User: A nanobody against the bacterial transcription antitermination protein NusB faces a mostly helical surface where greasy and aromatic side chains lie among polar and charged ones. How can it cover the first kind without leaving the second short of partners?

Target sequence: MAAPNIRRRTRQAAVQALYQWQMTQQPIDVICDQFRLRVSAKKIDHDFFGELLLGVSSDIEAIDALLAPVTDRPITELDPVERAILRLAVFELRSQIQTPWRVVIDEAVNLALVFGAEQSHRFVNGVLDKLARKTRPDVEGDSGSTLAPATKSAPPAK

Starting nanobody: EVQLVESGGGVVQPGGSLRLSCAASGFTVSKSAMSWVRQAPGKGPEWVSSIFRLEDFELYADSVKGRFTISRDNSKNTLYLQMNSLRPEDTALYYCARDGAGSSSPGFSVSSQGTLVTVSS

Computed backbone of the complex, before any changes:
Amino acid sequence: MAAPNIRRRTRQAAVQALYQWQMTQQPIDVICDQFRLRVSAKKIDHDFFGELLLGVSSDIEAIDALLAPVTDRPITELDPVERAILRLAVFELRSQIQTPWRVVIDEAVNLALVFGAEQSHRFVNGVLDKLARKTRPDVEGDSGSTLAPATKSAPPAK
Amino acid sequence: EVQLVESGGGVVQPGGSLRLSCAASGFTVSKSAMSWVRQAPGKGPEWVSSIFRLEDFELYADSVKGRFTISRDNSKNTLYLQMNSLRPEDTALYYCARDGAGSSSPGFSVSSQGTLVTVSS
């Protein structure tokens, strides 16, 4: 299905753009424009790409605040690749309410397999799983919540 | 033991070209994001370029975009930086670094002396 491949490629582009944003003093909108010129709208979803970049950058303090208690170190001490992946994933967990948490976590783990070091996917998975447990209500397993976090206990089965 | 050995630096006139090499041992270059970082005399480290495992995406600082090209040869476990149209402000000690070395520490690992590039007439 072309849409799933496009969204995956869009997340990959977003991680690279967020990495550049972290490493430079460039405004995020300049970086967004640079990537849109470089990468065809047939390969990535330019609107989704922009939503991811602007969303992370404009909400960065809230995103980092959510990550801080679930990492064993300050956000600034994370590897820049892992930091970009985690920031993107937290934005999606908060704002992409139609995307199940398990899907968001699985995509973040896939980004870590592609971009990170050999252990990055385990680190990313552990952080996001811990975040999901802290933000999930007391309901376990099959709940009435359509926004149940993607945790080791899995989304509700129907 | 992780080891990064840079070479290819030297003295060159403005407008000239150099190709830097970074031979890696103790890890596989293709399994990590790799970067070039430079440090001009009396200044802090400046990120220059990164290459990720995805071949279609190389990132460059604005100051070098269009002049520098990052690449790697996975069969030689070696990272390269082709520097063209060099300017006096490119004068610096250049290091390669492994980014994303797991969840150890943030920023760039510089485990070697680097290679000095001097651009002057």

Advisor: We can compare each candidate with its parent, the best design so far. The structures are modelled, so every effect on binding is a prediction, not a measurement. All mutations are in the binder, and numbering runs sequentially along each chain, not by an antibody scheme.

User: Binder D99, in CDR3, hydrogen-bonds to target Y19 and rests against Y19 and P80. Does D99G improve binding, or is it a liability?

Advisor: It's a predicted liability. Glycine only grazes target D79, V81 and F115, and binder R53 loses its hydrogen bonds to the target backbone. Removing the carboxylate probably costs the tyrosine a useful partner.

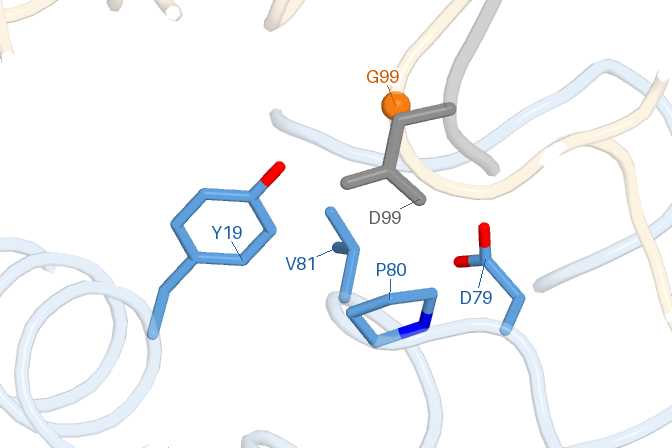
D99G near target Y19, D79, P80 and V81, with the old side chain gray, the new residue orange and the target blue. In every panel, a dashed line is a polar contact in that particular model; some don't hold up in repeat predictions, and the text doesn't count them.

User: Next door, binder G100 shares a backbone hydrogen bond with target A117. Does the G100K variant lose affinity?

Advisor: Yes, predicted affinity falls sharply. The candidate has no reliable bound pose, so contacts cannot explain the loss. The loop may need glycine's small size or flexibility.

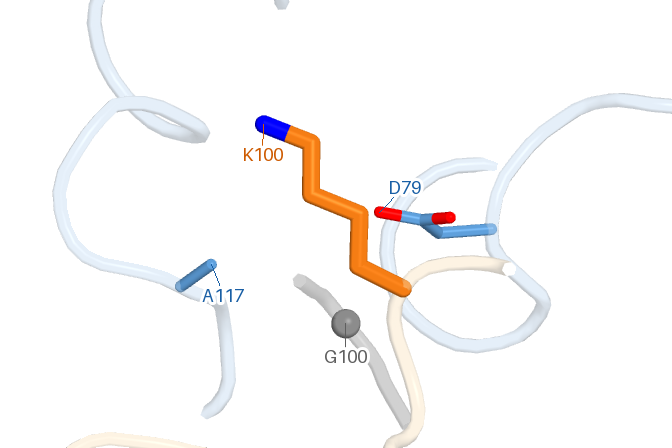
G100K beside target D79 and A117.

User: Binder L54, in CDR2, lies against target Q12, V114 and F115. True or false: with L54K, the binder no longer binds as well as the parent.

Advisor: False; it is predicted to bind far better and becomes the parent. K54 still touches target V114 and adds a backbone-to-backbone hydrogen bond with it, though binder R53 lets go of that residue. Binder S35 gains a hydrogen bond to target Y19, and binder F57 reaches target F115. No salt bridge appears at the lysine, so the benefit may come from a better-seated loop.

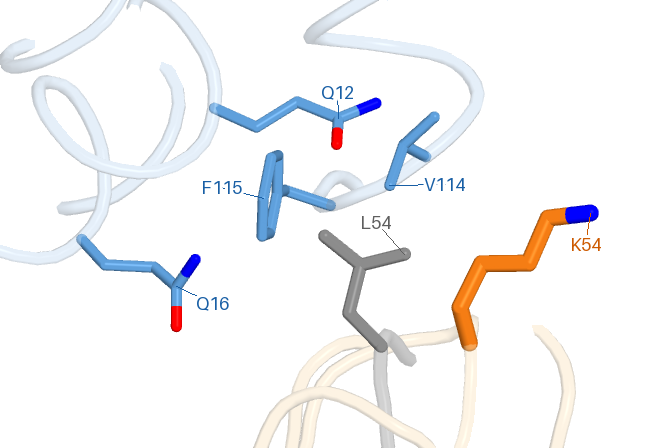
L54K with target Q12, Q16, V114 and F115.

User: Binder R53 now leans on target G116. For R53K, which way does binding move?

Advisor: Downward: modelled binding deteriorates. Lysine keeps that contact and hydrogen-bonds to the backbone of target L113 and G116, but binder K54 loses its bond to target V114. The new bonds apparently do not repay the disturbance.

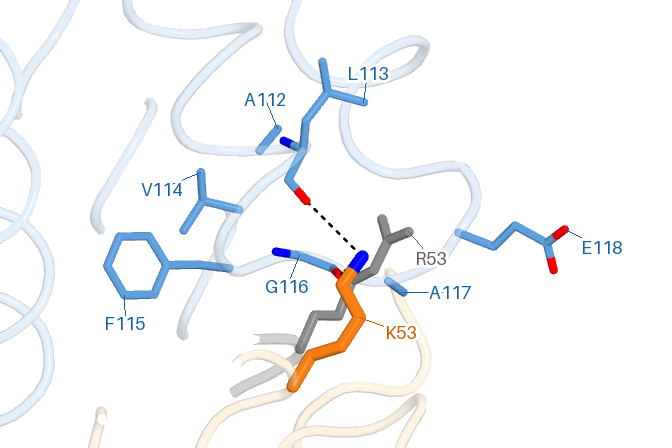
R53K along the target stretch from A112 to E118.

User: In this parent, binder G100 only brushes target D79 and A117. What's the verdict on G100L?

Advisor: Unfavourable, with weaker binding predicted. Leucine finds no lasting contact, and binder L59 comes off target Y19, although binder F57 gains a backbone hydrogen bond to target Q16. As with lysine, a larger residue may distort the loop.

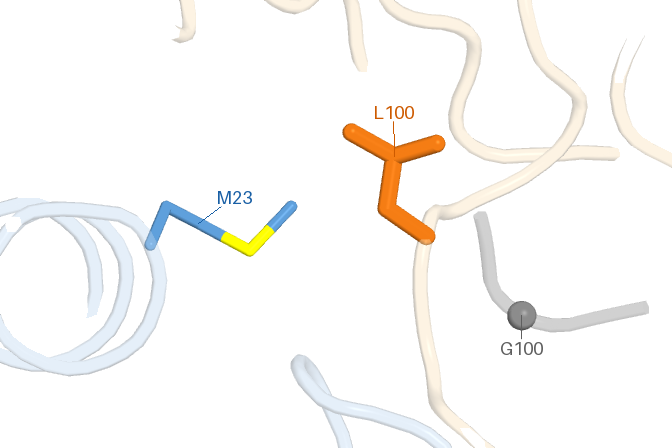
G100L near target M23, with the old binder laid onto the new pose.

User: Binder F52, in CDR2, sits against target Y19, V81 and F115. Is complex formation favoured or disfavoured by F52I?

Advisor: Strongly disfavoured in the prediction, with no dependable pose from which to read contacts. Isoleucine is also hydrophobic, which suggests that this patch needs the ring's flat shape and reach.

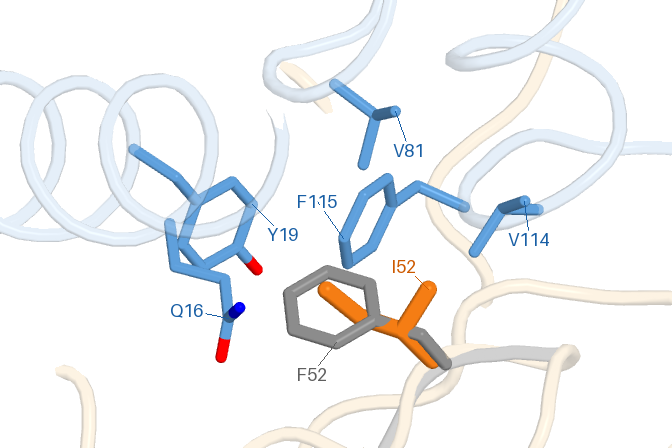
F52I laid onto the parent's pose, with target Q16, Y19, V81, V114 and F115.

User: Further along CDR2, binder F57 touches target Q16, V114 and F115. Does F57L help binding, or is it a liability?

Advisor: It's expected to be a liability. Leucine retains only target F115, and the backbone bond between binder K54 and target V114 disappears. The smaller side chain probably covers too little of the patch.

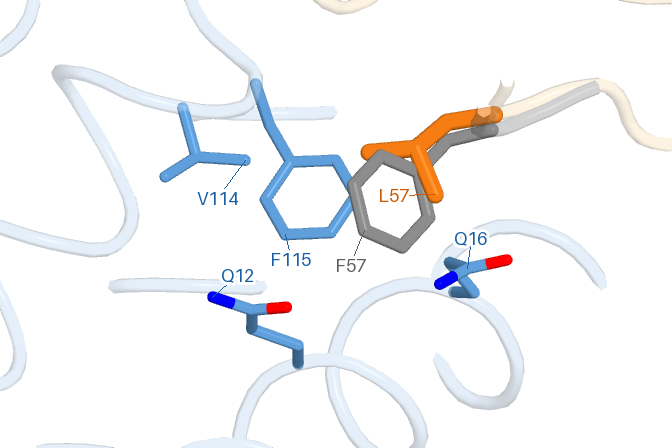
F57L with target Q12, Q16, V114 and F115.

User: F57E replaces that same ring with an acid. Does this variant lose affinity?

Advisor: Yes, the computed loss is large. Glutamate likewise touches only target F115, and it probably pays an extra price for putting a charge against a nonpolar surface.

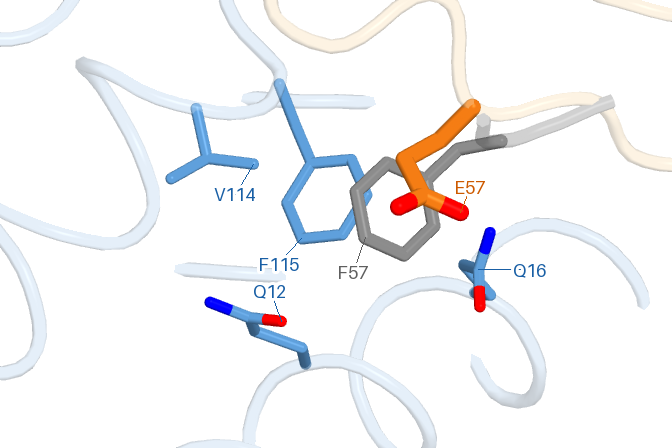
F57E with target Q12, Q16, V114 and F115.

User: Binder K31, in CDR1, lies against target E118 and forms a salt bridge with it. True or false: K31R binds less well than the parent.

Advisor: True, according to the prediction. Arginine preserves the salt bridge but loses the close packing. Lysine's slimmer tip seems to fit better, even with the charge unchanged.

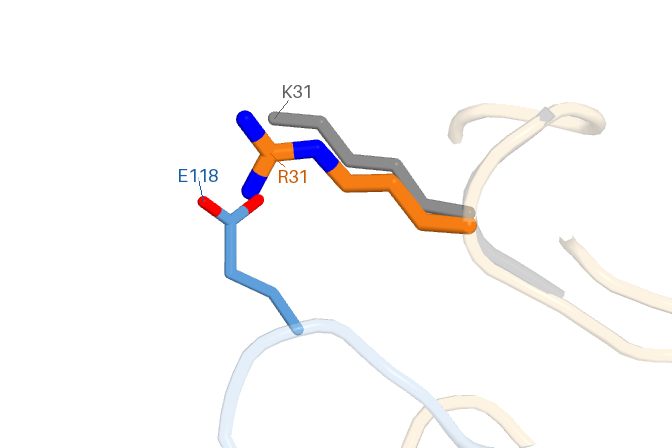
K31R beside target E118, with the old binder laid onto the new pose.

User: Binder S50, at the start of CDR2, touches target Y19 and hydrogen-bonds to it. For S50K, indicate the direction of any change.

Advisor: Steeply downward for predicted binding. Lysine still touches the tyrosine, but the hydrogen bonds to it from binder positions 50 and 35 both vanish, as does binder K54's bond to target V114. A long, charged chain probably crowds this polar cluster.

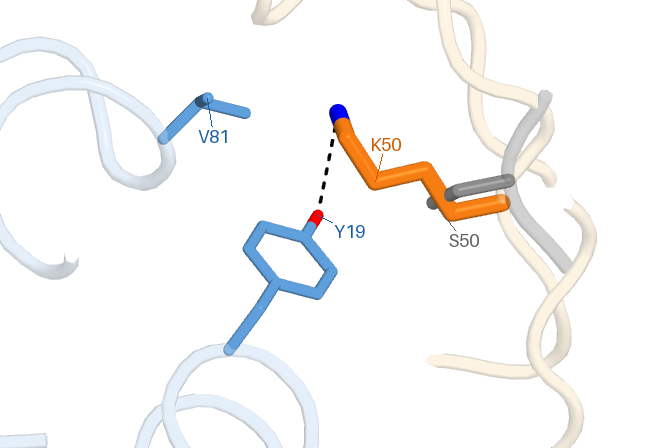
S50K with target Y19 and V81.

User: Binder D56, in CDR2, has no consistent contact with the target. What's the verdict on D56E?

Advisor: Favourable: predicted binding improves, and the parent now carries L54K+D56E. Glutamate makes no consistent contact either, so the contacts leave this gain unexplained.

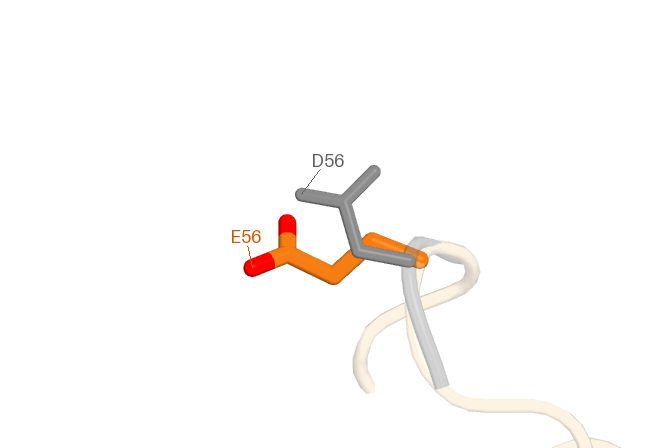
D56E, with no target residue close enough to be drawn.

User: Binder S32, in CDR1, grazes target A117, while binder F52 still meets target Y19, V81 and F115. Is complex formation favoured or disfavoured by S32R+F52L?

Advisor: Heavily disfavoured, as modelled. The pose shifts, with R32 contacting target A117 and forming a salt bridge to target E118, while binder K31 loses its hold there. L52 keeps only target Y19. Losing the ring is a plausible cause, given F52I, but the two mutations cannot be separated here.

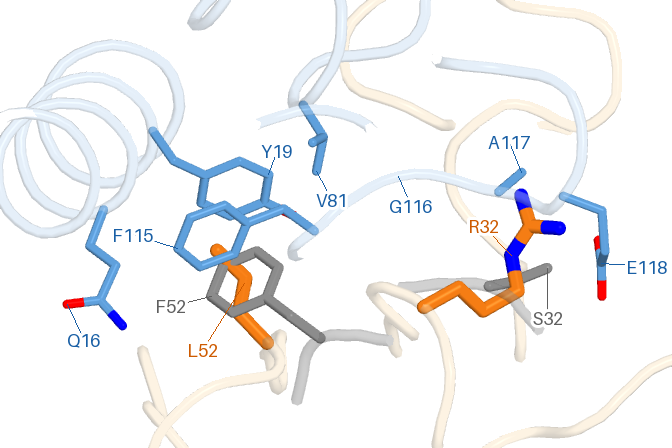
S32R+F52L with target Y19, V81, F115, A117 and E118.

User: With D56E in the parent, binder F57 still touches target Q16, V114 and F115. Is F57L an improvement or a liability in this setting?

Advisor: A severe liability, by the prediction. Leucine holds target Q16 and F115 this time, and the backbone of binder G102 gains a hydrogen bond to target D79. Every replacement at position 57 gives up contact with target V114, which suggests that the ring's reach matters.

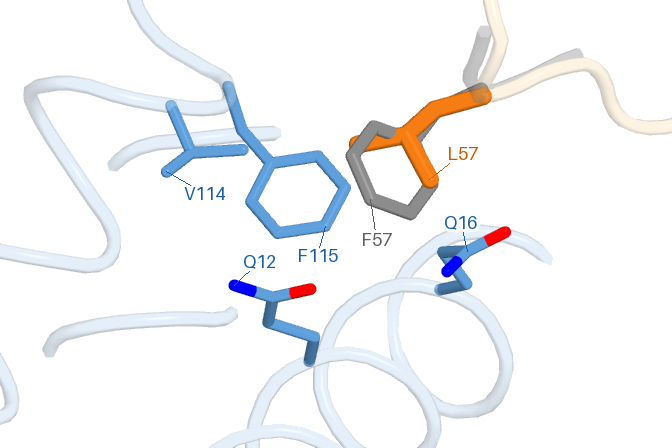
F57L beside target Q12, Q16, V114 and F115.

User: Binder E58, in CDR2, has no stable target contact, and binder P106, in CDR3, just skims target R73 and E77. Does E58T+P106R lose affinity?

Advisor: No, it gains predicted affinity, and both mutations join the parent. T58 lightly touches target Q16, which binder F57 releases, and R106 brushes target M23, T24 and R83. Such faint contacts explain little. A change in charge or loop shape could contribute, but neither mutation can be credited alone.

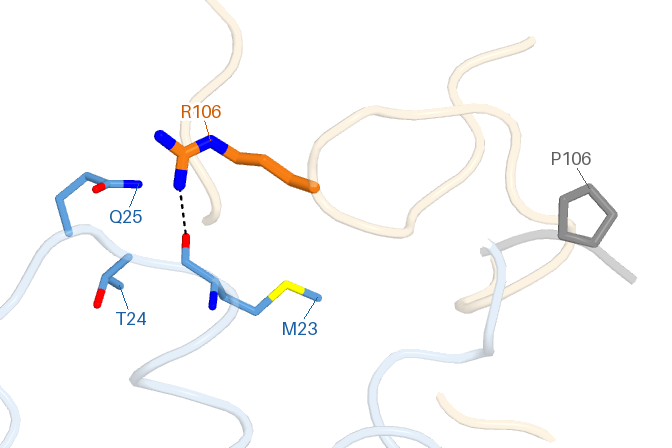
P106R near target M23, T24 and Q25, with the old binder laid onto the new pose.

User: Binder S50 still hydrogen-bonds to target Y19, and binder G100 grazes target D79 and P80. True or false: S50G+G100Y no longer binds as well as the parent.

Advisor: True, it is predicted to bind far less well. G50 makes no lasting contact, Y100 lies against target M23, and binder K31 loses its packing and backbone bond with target E118. Either mutation could be responsible, since other replacements at both positions also fare badly.

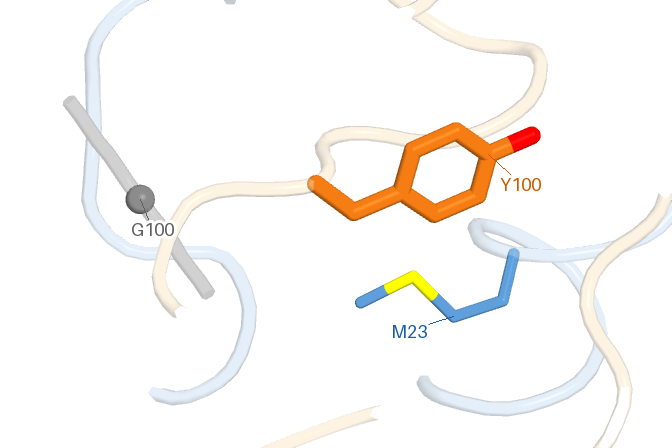
G100Y near target M23, with the old binder laid onto the new pose.

User: Binder S32 remains in light contact with target A117. Which direction does binding take with S32I?

Advisor: Neither: computed binding is about the same, so the parent keeps serine. Isoleucine sits more fully against target A117, and binder R53 and S105 pick up target E118 and T76, respectively. However, R53 loses a backbone bond with target F115, so the gains and the loss may cancel.

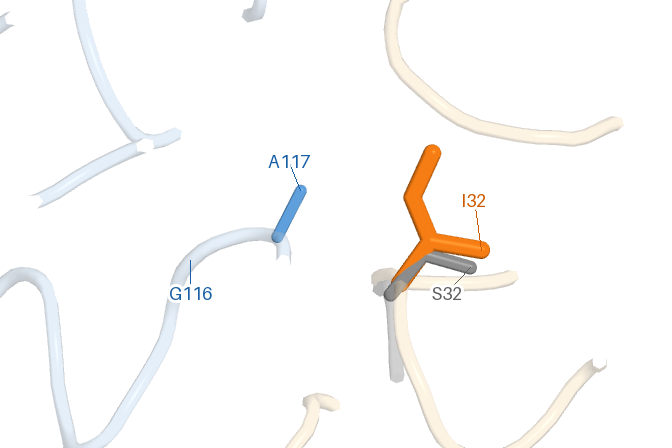
S32I beside target G116 and A117.

User: Binder L59, at the end of CDR2, contacts target Q16, Y19 and F35. Binder D99 hydrogen-bonds to target Y19 and rests on Y19 and P80. What's the verdict on L59I+D99T?

Advisor: Unfavourable, with weaker binding expected. I59 keeps only target Y19, and T99 preserves the hydrogen bond without the packing. Binder W47 also slips off target Y19, and binder R53 loses contacts at target F115 and G116. Both new side chains branch close to the backbone and may fit less well, though their separate effects are unknown.

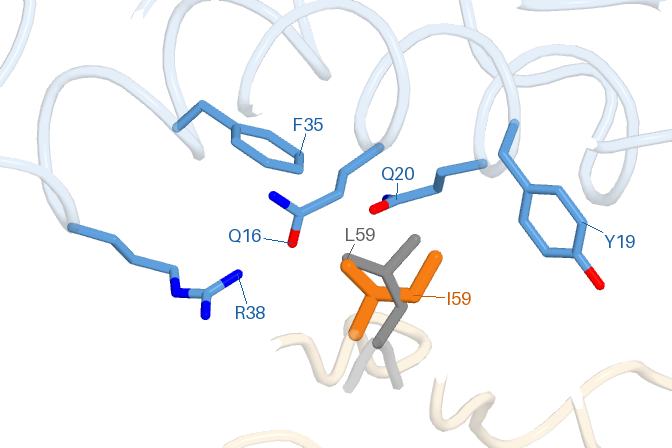
L59I with target Q16, Y19, Q20, F35 and R38.

User: Which design comes out best overall?

Advisor: The one carrying L54K+D56E+E58T+P106R. It is predicted to bind far better than the start, and its interface is modelled with confidence.

Its sequence: EVQLVESGGGVVQPGGSLRLSCAASGFTVSKSAMSWVRQAPGKGPEWVSSIFRKEEFTLYADSVKGRFTISRDNSKNTLYLQMNSLRPEDTALYYCARDGAGSSSRGFSVSSQGTLVTVSS

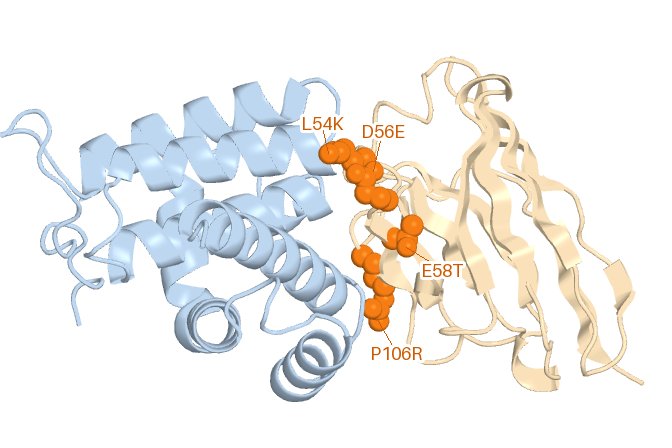
The whole final complex, with the target pale blue, the binder pale orange and the side chains that differ from the start as orange spheres.

User: So what does this target want from a binder?

Advisor: The predictions favour surrounding target Y19 with both kinds of chemistry a tyrosine can use. Short polar side chains at binder S35, S50 and D99 supply hydrogen bonds, while binder W47, F52 and L59 supply hydrophobic packing. Phenylalanine is preferred at binder 52, which also covers target V81 and F115, and at binder 57, which covers target V114 and F115.

They also favour backbone pairing along the target's V114 to E118 stretch. Binder K54 pairs with target V114, binder R53 with target F115, and binder K31 with target E118, where it adds a salt bridge. Binder W47 and F108 cover target M23, and binder D62 hydrogen-bonds to target Q26 and Q34, though no candidate tests these three positions. Binder E56 and the T58 and R106 pair are favoured for reasons the contacts leave open.

For predicted binding, avoid bulk at binder G100, a long charged chain at S50, and aliphatic or acidic substitutes for the two central phenylalanines. Be wary even of exchanging lysine and arginine at binder 31 and 53, where shape appears to matter beyond charge.